A cysteine, close to where a helix gives way to a loop, is the most distinctive residue at this site on the target, a transcriptional regulatory protein from Myxococcota. The binder was a helical miniprotein of 81 residues. All structures, and all verdicts on whether binding rose, fell or held steady, were computed rather than measured.

Target sequence: MCREVGRVLDCIGDKWSVLVMRLLAQRSQRFSELRRCISGVSQKMLTATLRKLERNGFITRKVTPTVPARVDYALSALGRDVMVPIDALASWALANQQKVTRARSTYDARASRDTPLARR

Starting binder: MSEEDRRIKREFTYGIASAGDTRQAGYARRRGKSLEEQKEAVTIARRLAIMDARELFGDLSPEEIAEVVRAAYDDVMRELN

Each variant was built on the baseline, the best design up to that point, and compared with it. All mutations were in the binder.

The first mutation was I44L, in helix 2, where isoleucine grazed target S91 and L94. The thing to know about I44L is that it left the predicted interaction about the same, so the baseline stood. Leucine rested more fully against both residues, while binder G15 lost its backbone hydrogen bond to target Q26.

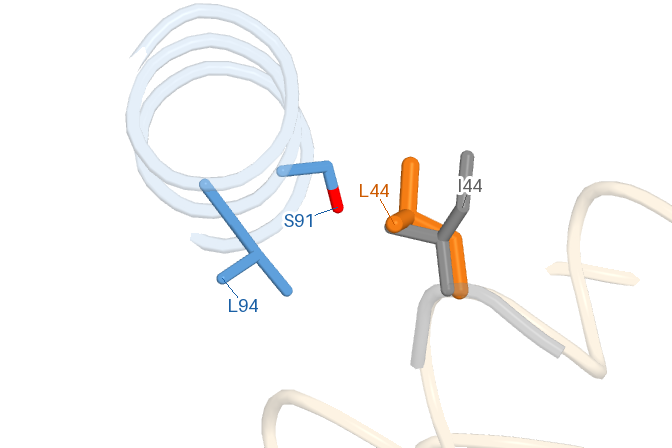
I44L beside target S91 and L94, with the old side chain gray, the new one orange and target residues blue. These views use one predicted model apiece and draw its polar contacts as dashes; the description keeps to bonds found in a majority of the models.

Next came R23K, R47D and F57D together. In helix 1, binder R23 lay against target M83, near the like-charged R22, and formed a salt bridge with D87. R47 in helix 2 touched target L94, and F57, in the following loop, touched target L23 and C37. So, variant versus baseline: the variant was predicted to bind more weakly. It could not be placed reliably on the target. Putting carboxylates against nonpolar side chains may have been costly, but no single mutation could be blamed.

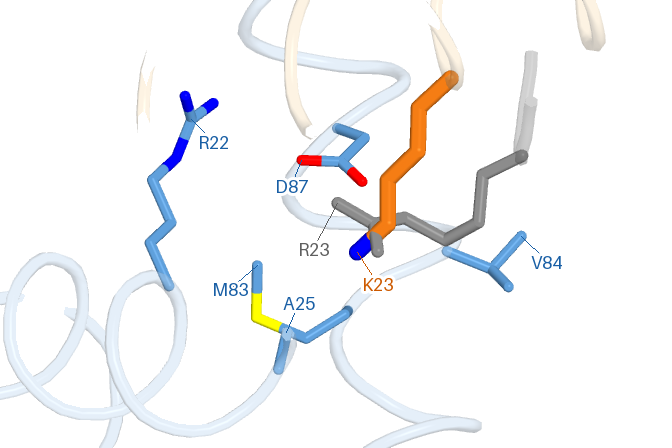
R23K with target R22, M83, V84 and D87.

Q24M replaced a helix 1 glutamine that only brushed target V84, D87 and A88. The computed effect on binding was favorable, and this became the baseline. Methionine settled against D87 and A88, probably because a flexible, nonpolar chain covered that surface better than an amide did.

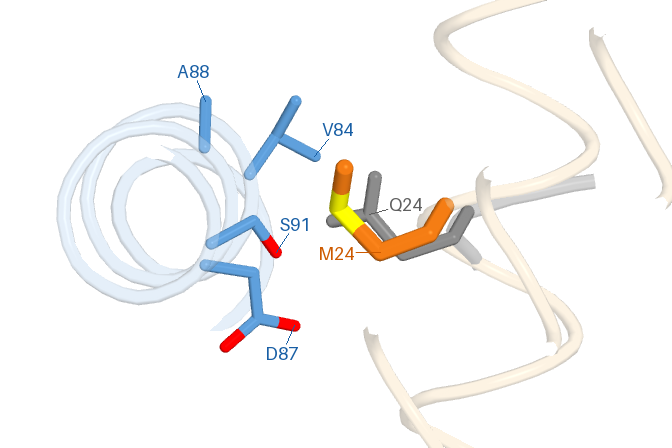
Q24M with target V84, D87, A88 and S91.

F57W enlarged the loop ring that lay on target L23 and C37. According to the prediction, it made the binder far worse at holding the target. No trustworthy complex emerged, but the space may have been too tight for an indole.

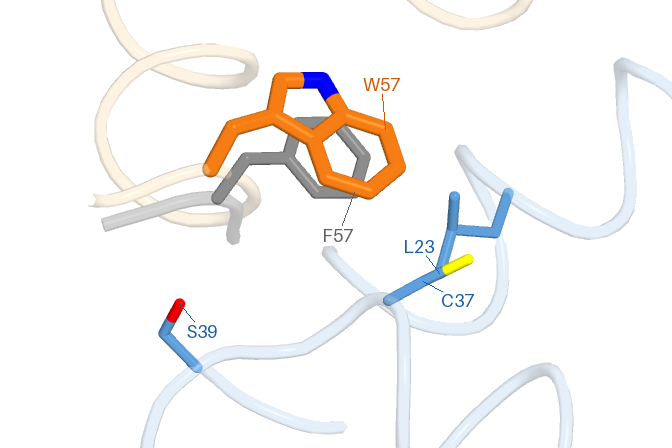
F57W with target L23, C37 and S39.

Another variant combined D5N, F12M and D59Y. In helix 1, D5 formed a salt bridge with target R36, and F12 spread across target L23, Q26, R27, Q29 and C37. In the loop, D59 skimmed target S39. Think of this set as a predicted downgrade to binding. Its placement was uncertain, and losing either the charge pair or the broad ring could have contributed.

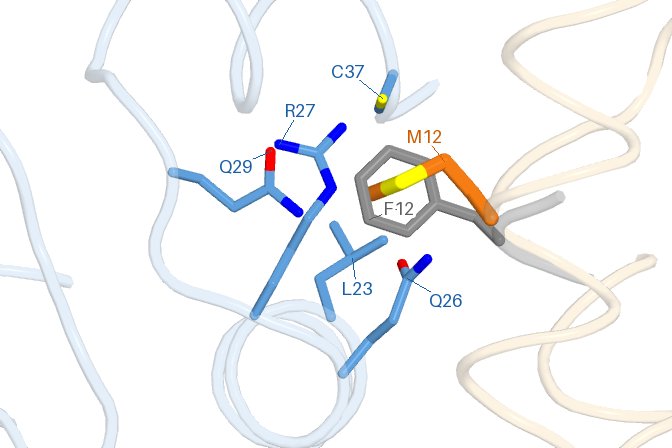
F12M with target L23, Q26, R27, Q29 and C37.

F12M was then combined with L56T and F57L. Both phenylalanines touched target L23 and C37, while L56, at the end of helix 2, nestled against target L19, L23 and I38 and hydrogen-bonded to S39 backbone to backbone. Bearing these substitutions, the binder was expected to bind less strongly. There was no dependable model of the complex, though shrinking three side chains around target L23 plausibly left it poorly covered.

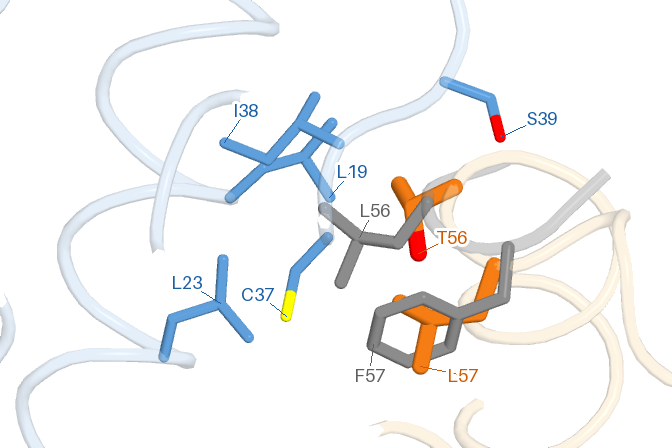
L56T and F57L with target L19, L23, C37, I38 and S39.

A19D altered a helix 1 alanine that just reached target Q26. The thing to know here is that the predicted interaction strengthened greatly, and A19D was carried forward. Aspartate hydrogen-bonded to Q26, although binder F12 lost contact with target Q29. The likely reason for the gain was that a carboxylate can accept a hydrogen bond from glutamine's amide, which a methyl group cannot.

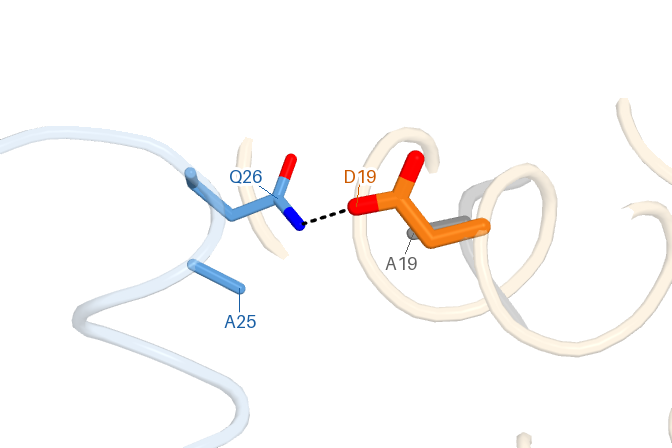
A19D with target A25 and Q26.

F57Y added a hydroxyl to the ring resting on target L23 and C37. Set against the baseline, this variant was predicted to bind far more weakly. Its position on the target was unresolved, but a snug nonpolar space would be expected to suit a hydroxyl poorly.

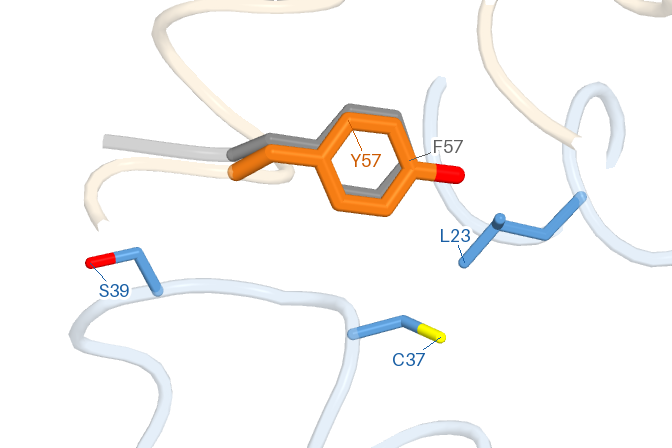
F57Y with target L23, C37 and S39.

G15H put a side chain on the helix 1 glycine whose backbone hydrogen-bonded to target Q26. The computed effect was strongly unfavorable. No reliable arrangement was found; perhaps the helix passed too close to the target to admit a ring.

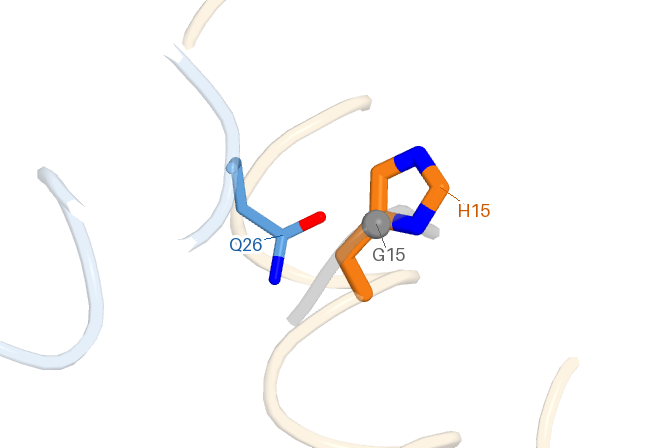
G15H with target Q26.

E11V removed a helix 1 glutamate that by then had only slight contact with target R27. According to the prediction, the binder was about as good at holding the target as before, and the baseline stayed. Valine made no lasting contact, and binder G15 lost its bond to target Q26. Apparently neither that bond nor the glutamate contributed much.

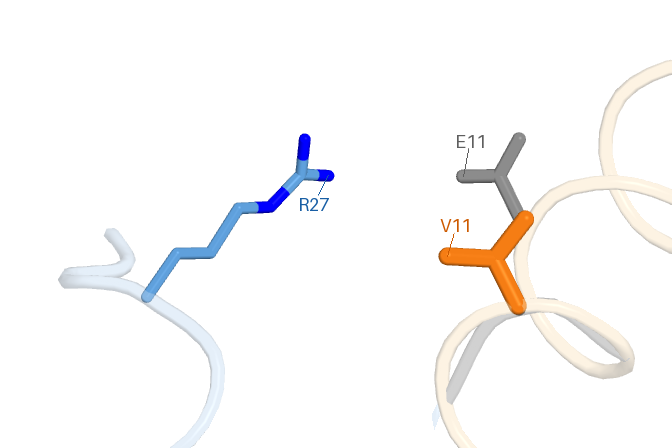
E11V with target R27.

F12L, M51R and L80A came as a group. F12 covered target L23, Q26, R27 and C37, M51 in helix 2 grazed target L94, and L80 in helix 3 had no steady contact. Think of the trio as a large downgrade in modelled binding. L12 kept only target L23 and Q26, R51 brushed target L94 and Q97, and A80 stayed off the interface. Binder E55 also stopped packing against target K15. The smaller footprint at position 12 was one possible cause, as was a loosening of the binder's own fold by L80A.

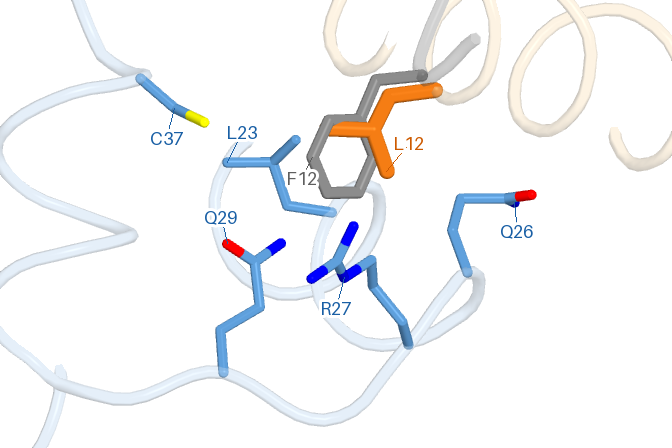
F12L with target L23, Q26, R27, Q29 and C37.

I44L was tried again, now with isoleucine sitting firmly on target S91 and L94. Bearing it, the binder had essentially unchanged predicted affinity, and the mutation was not kept. Leucine touched only L94, suggesting that this position tolerated either isomer.

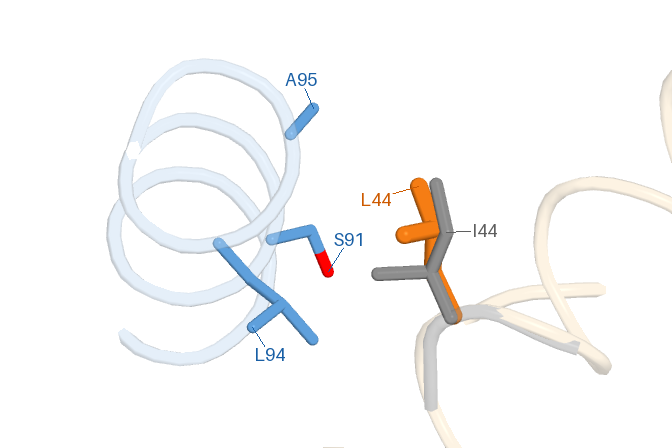
I44L with target S91, L94 and A95.

D21M, E55A and E79A removed three acidic side chains. D21 in helix 1 and E79 in helix 3 had no steady target contact, whereas E55 in helix 2 lay against target K15 and L19 and formed a salt bridge with K15. The thing to know about this set is that it strengthened the predicted interaction, and all three mutations entered the baseline. A55 lightly touched target W16, L19 and S39, while M21 and A79 stayed clear. Binder L56 gained another hydrogen bond from its backbone to target S39. The helix end may have seated better, but the credit could not be divided.

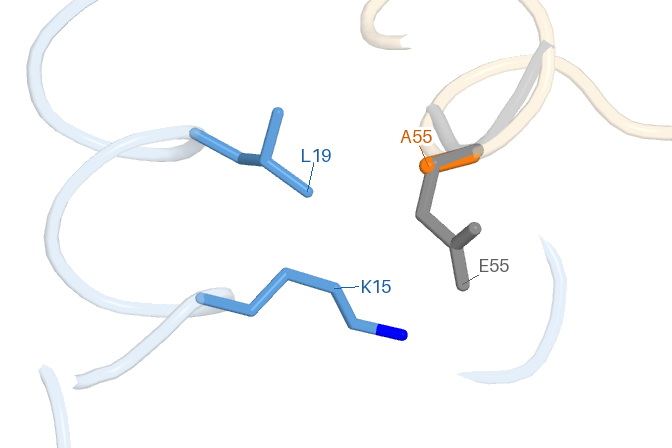
E55A with target K15 and L19.

L56Y exchanged the leucine lying among target L19, L23 and I38 for an aromatic residue. Compared with the baseline, the variant was expected to bind far more weakly. Tyrosine kept the backbone bonds to S39 but packed only against L19. Binder I16 gained target L23, while binder K9, M51 and D52 stopped packing on target C37, L94 and L19, respectively. The ring probably fitted badly and shifted the binder.

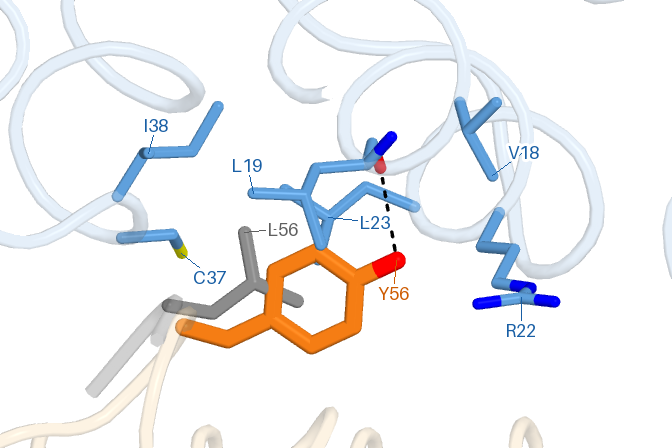
L56Y with target L19, R22, L23, C37 and I38.

L56V shortened that same leucine. The computed effect was sharply unfavorable. Valine retained all the same partners, and only the contact of binder K9 with target C37 disappeared, so the contacts did not explain so large a drop. Taken with tyrosine and the threonine-containing variant, this suggested a need for leucine's particular shape.

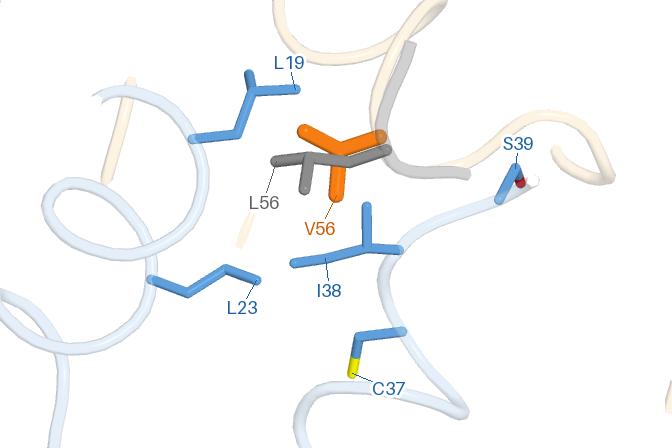
L56V with target L19, L23, C37, I38 and S39.

F57Y was revisited on the newer baseline, where phenylalanine still touched target L23 and C37. According to the prediction, it made the binder much worse at holding the target. Tyrosine kept C37 but lost L23, which binder I16 picked up. Binder K9 left target C37, and L56 lost its extra bond to target S39. Every variant that replaced F57 fared worse, consistent with a space matched to phenylalanine in both size and nonpolarity.

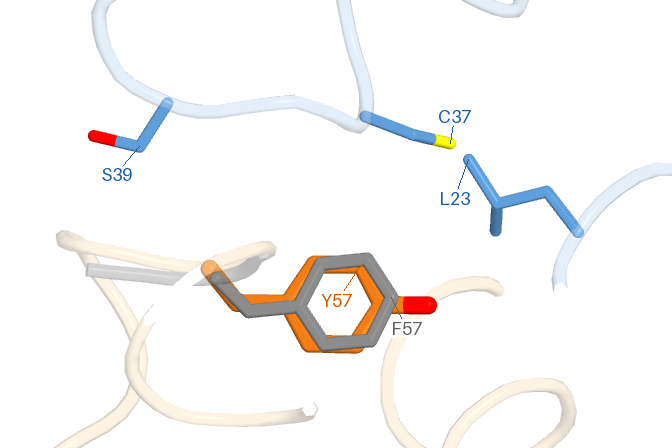
F57Y with target L23, C37 and S39.

The best design overall carried A19D, D21M, Q24M, E55A and E79A. It was predicted to bind far better than the starting binder, with a confidently modelled interface.

Final binder: MSEEDRRIKREFTYGIASDGMTRMAGYARRRGKSLEEQKEAVTIARRLAIMDARALFGDLSPEEIAEVVRAAYDDVMRALN

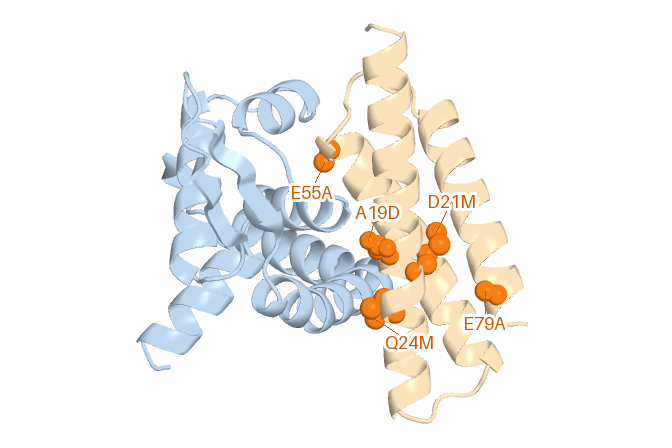
The final complex, with the target pale blue, the binder pale orange and side chains that differ from the start as orange spheres.

The predictions favored covering the target's nonpolar patch of L19, L23, C37 and I38 with binder L56 and F57, joined by F12, although F12 was only ever changed alongside other residues. They also favored a hydrogen-bond acceptor, aspartate, at binder position 19 facing target Q26, glycine at 15, and methionine at 24 against target D87 and A88. Salt bridges from binder D5, R23 and D52 to target R36, D87 and R22 were present in the final model but were never tested singly. Position 44 accepted either isoleucine or leucine, and the acids at 11 and 55 appeared dispensable. The changes to avoid, by these predictions, were a bulky side chain at 15, a shorter or aromatic one at 56, and a larger or more polar ring at 57.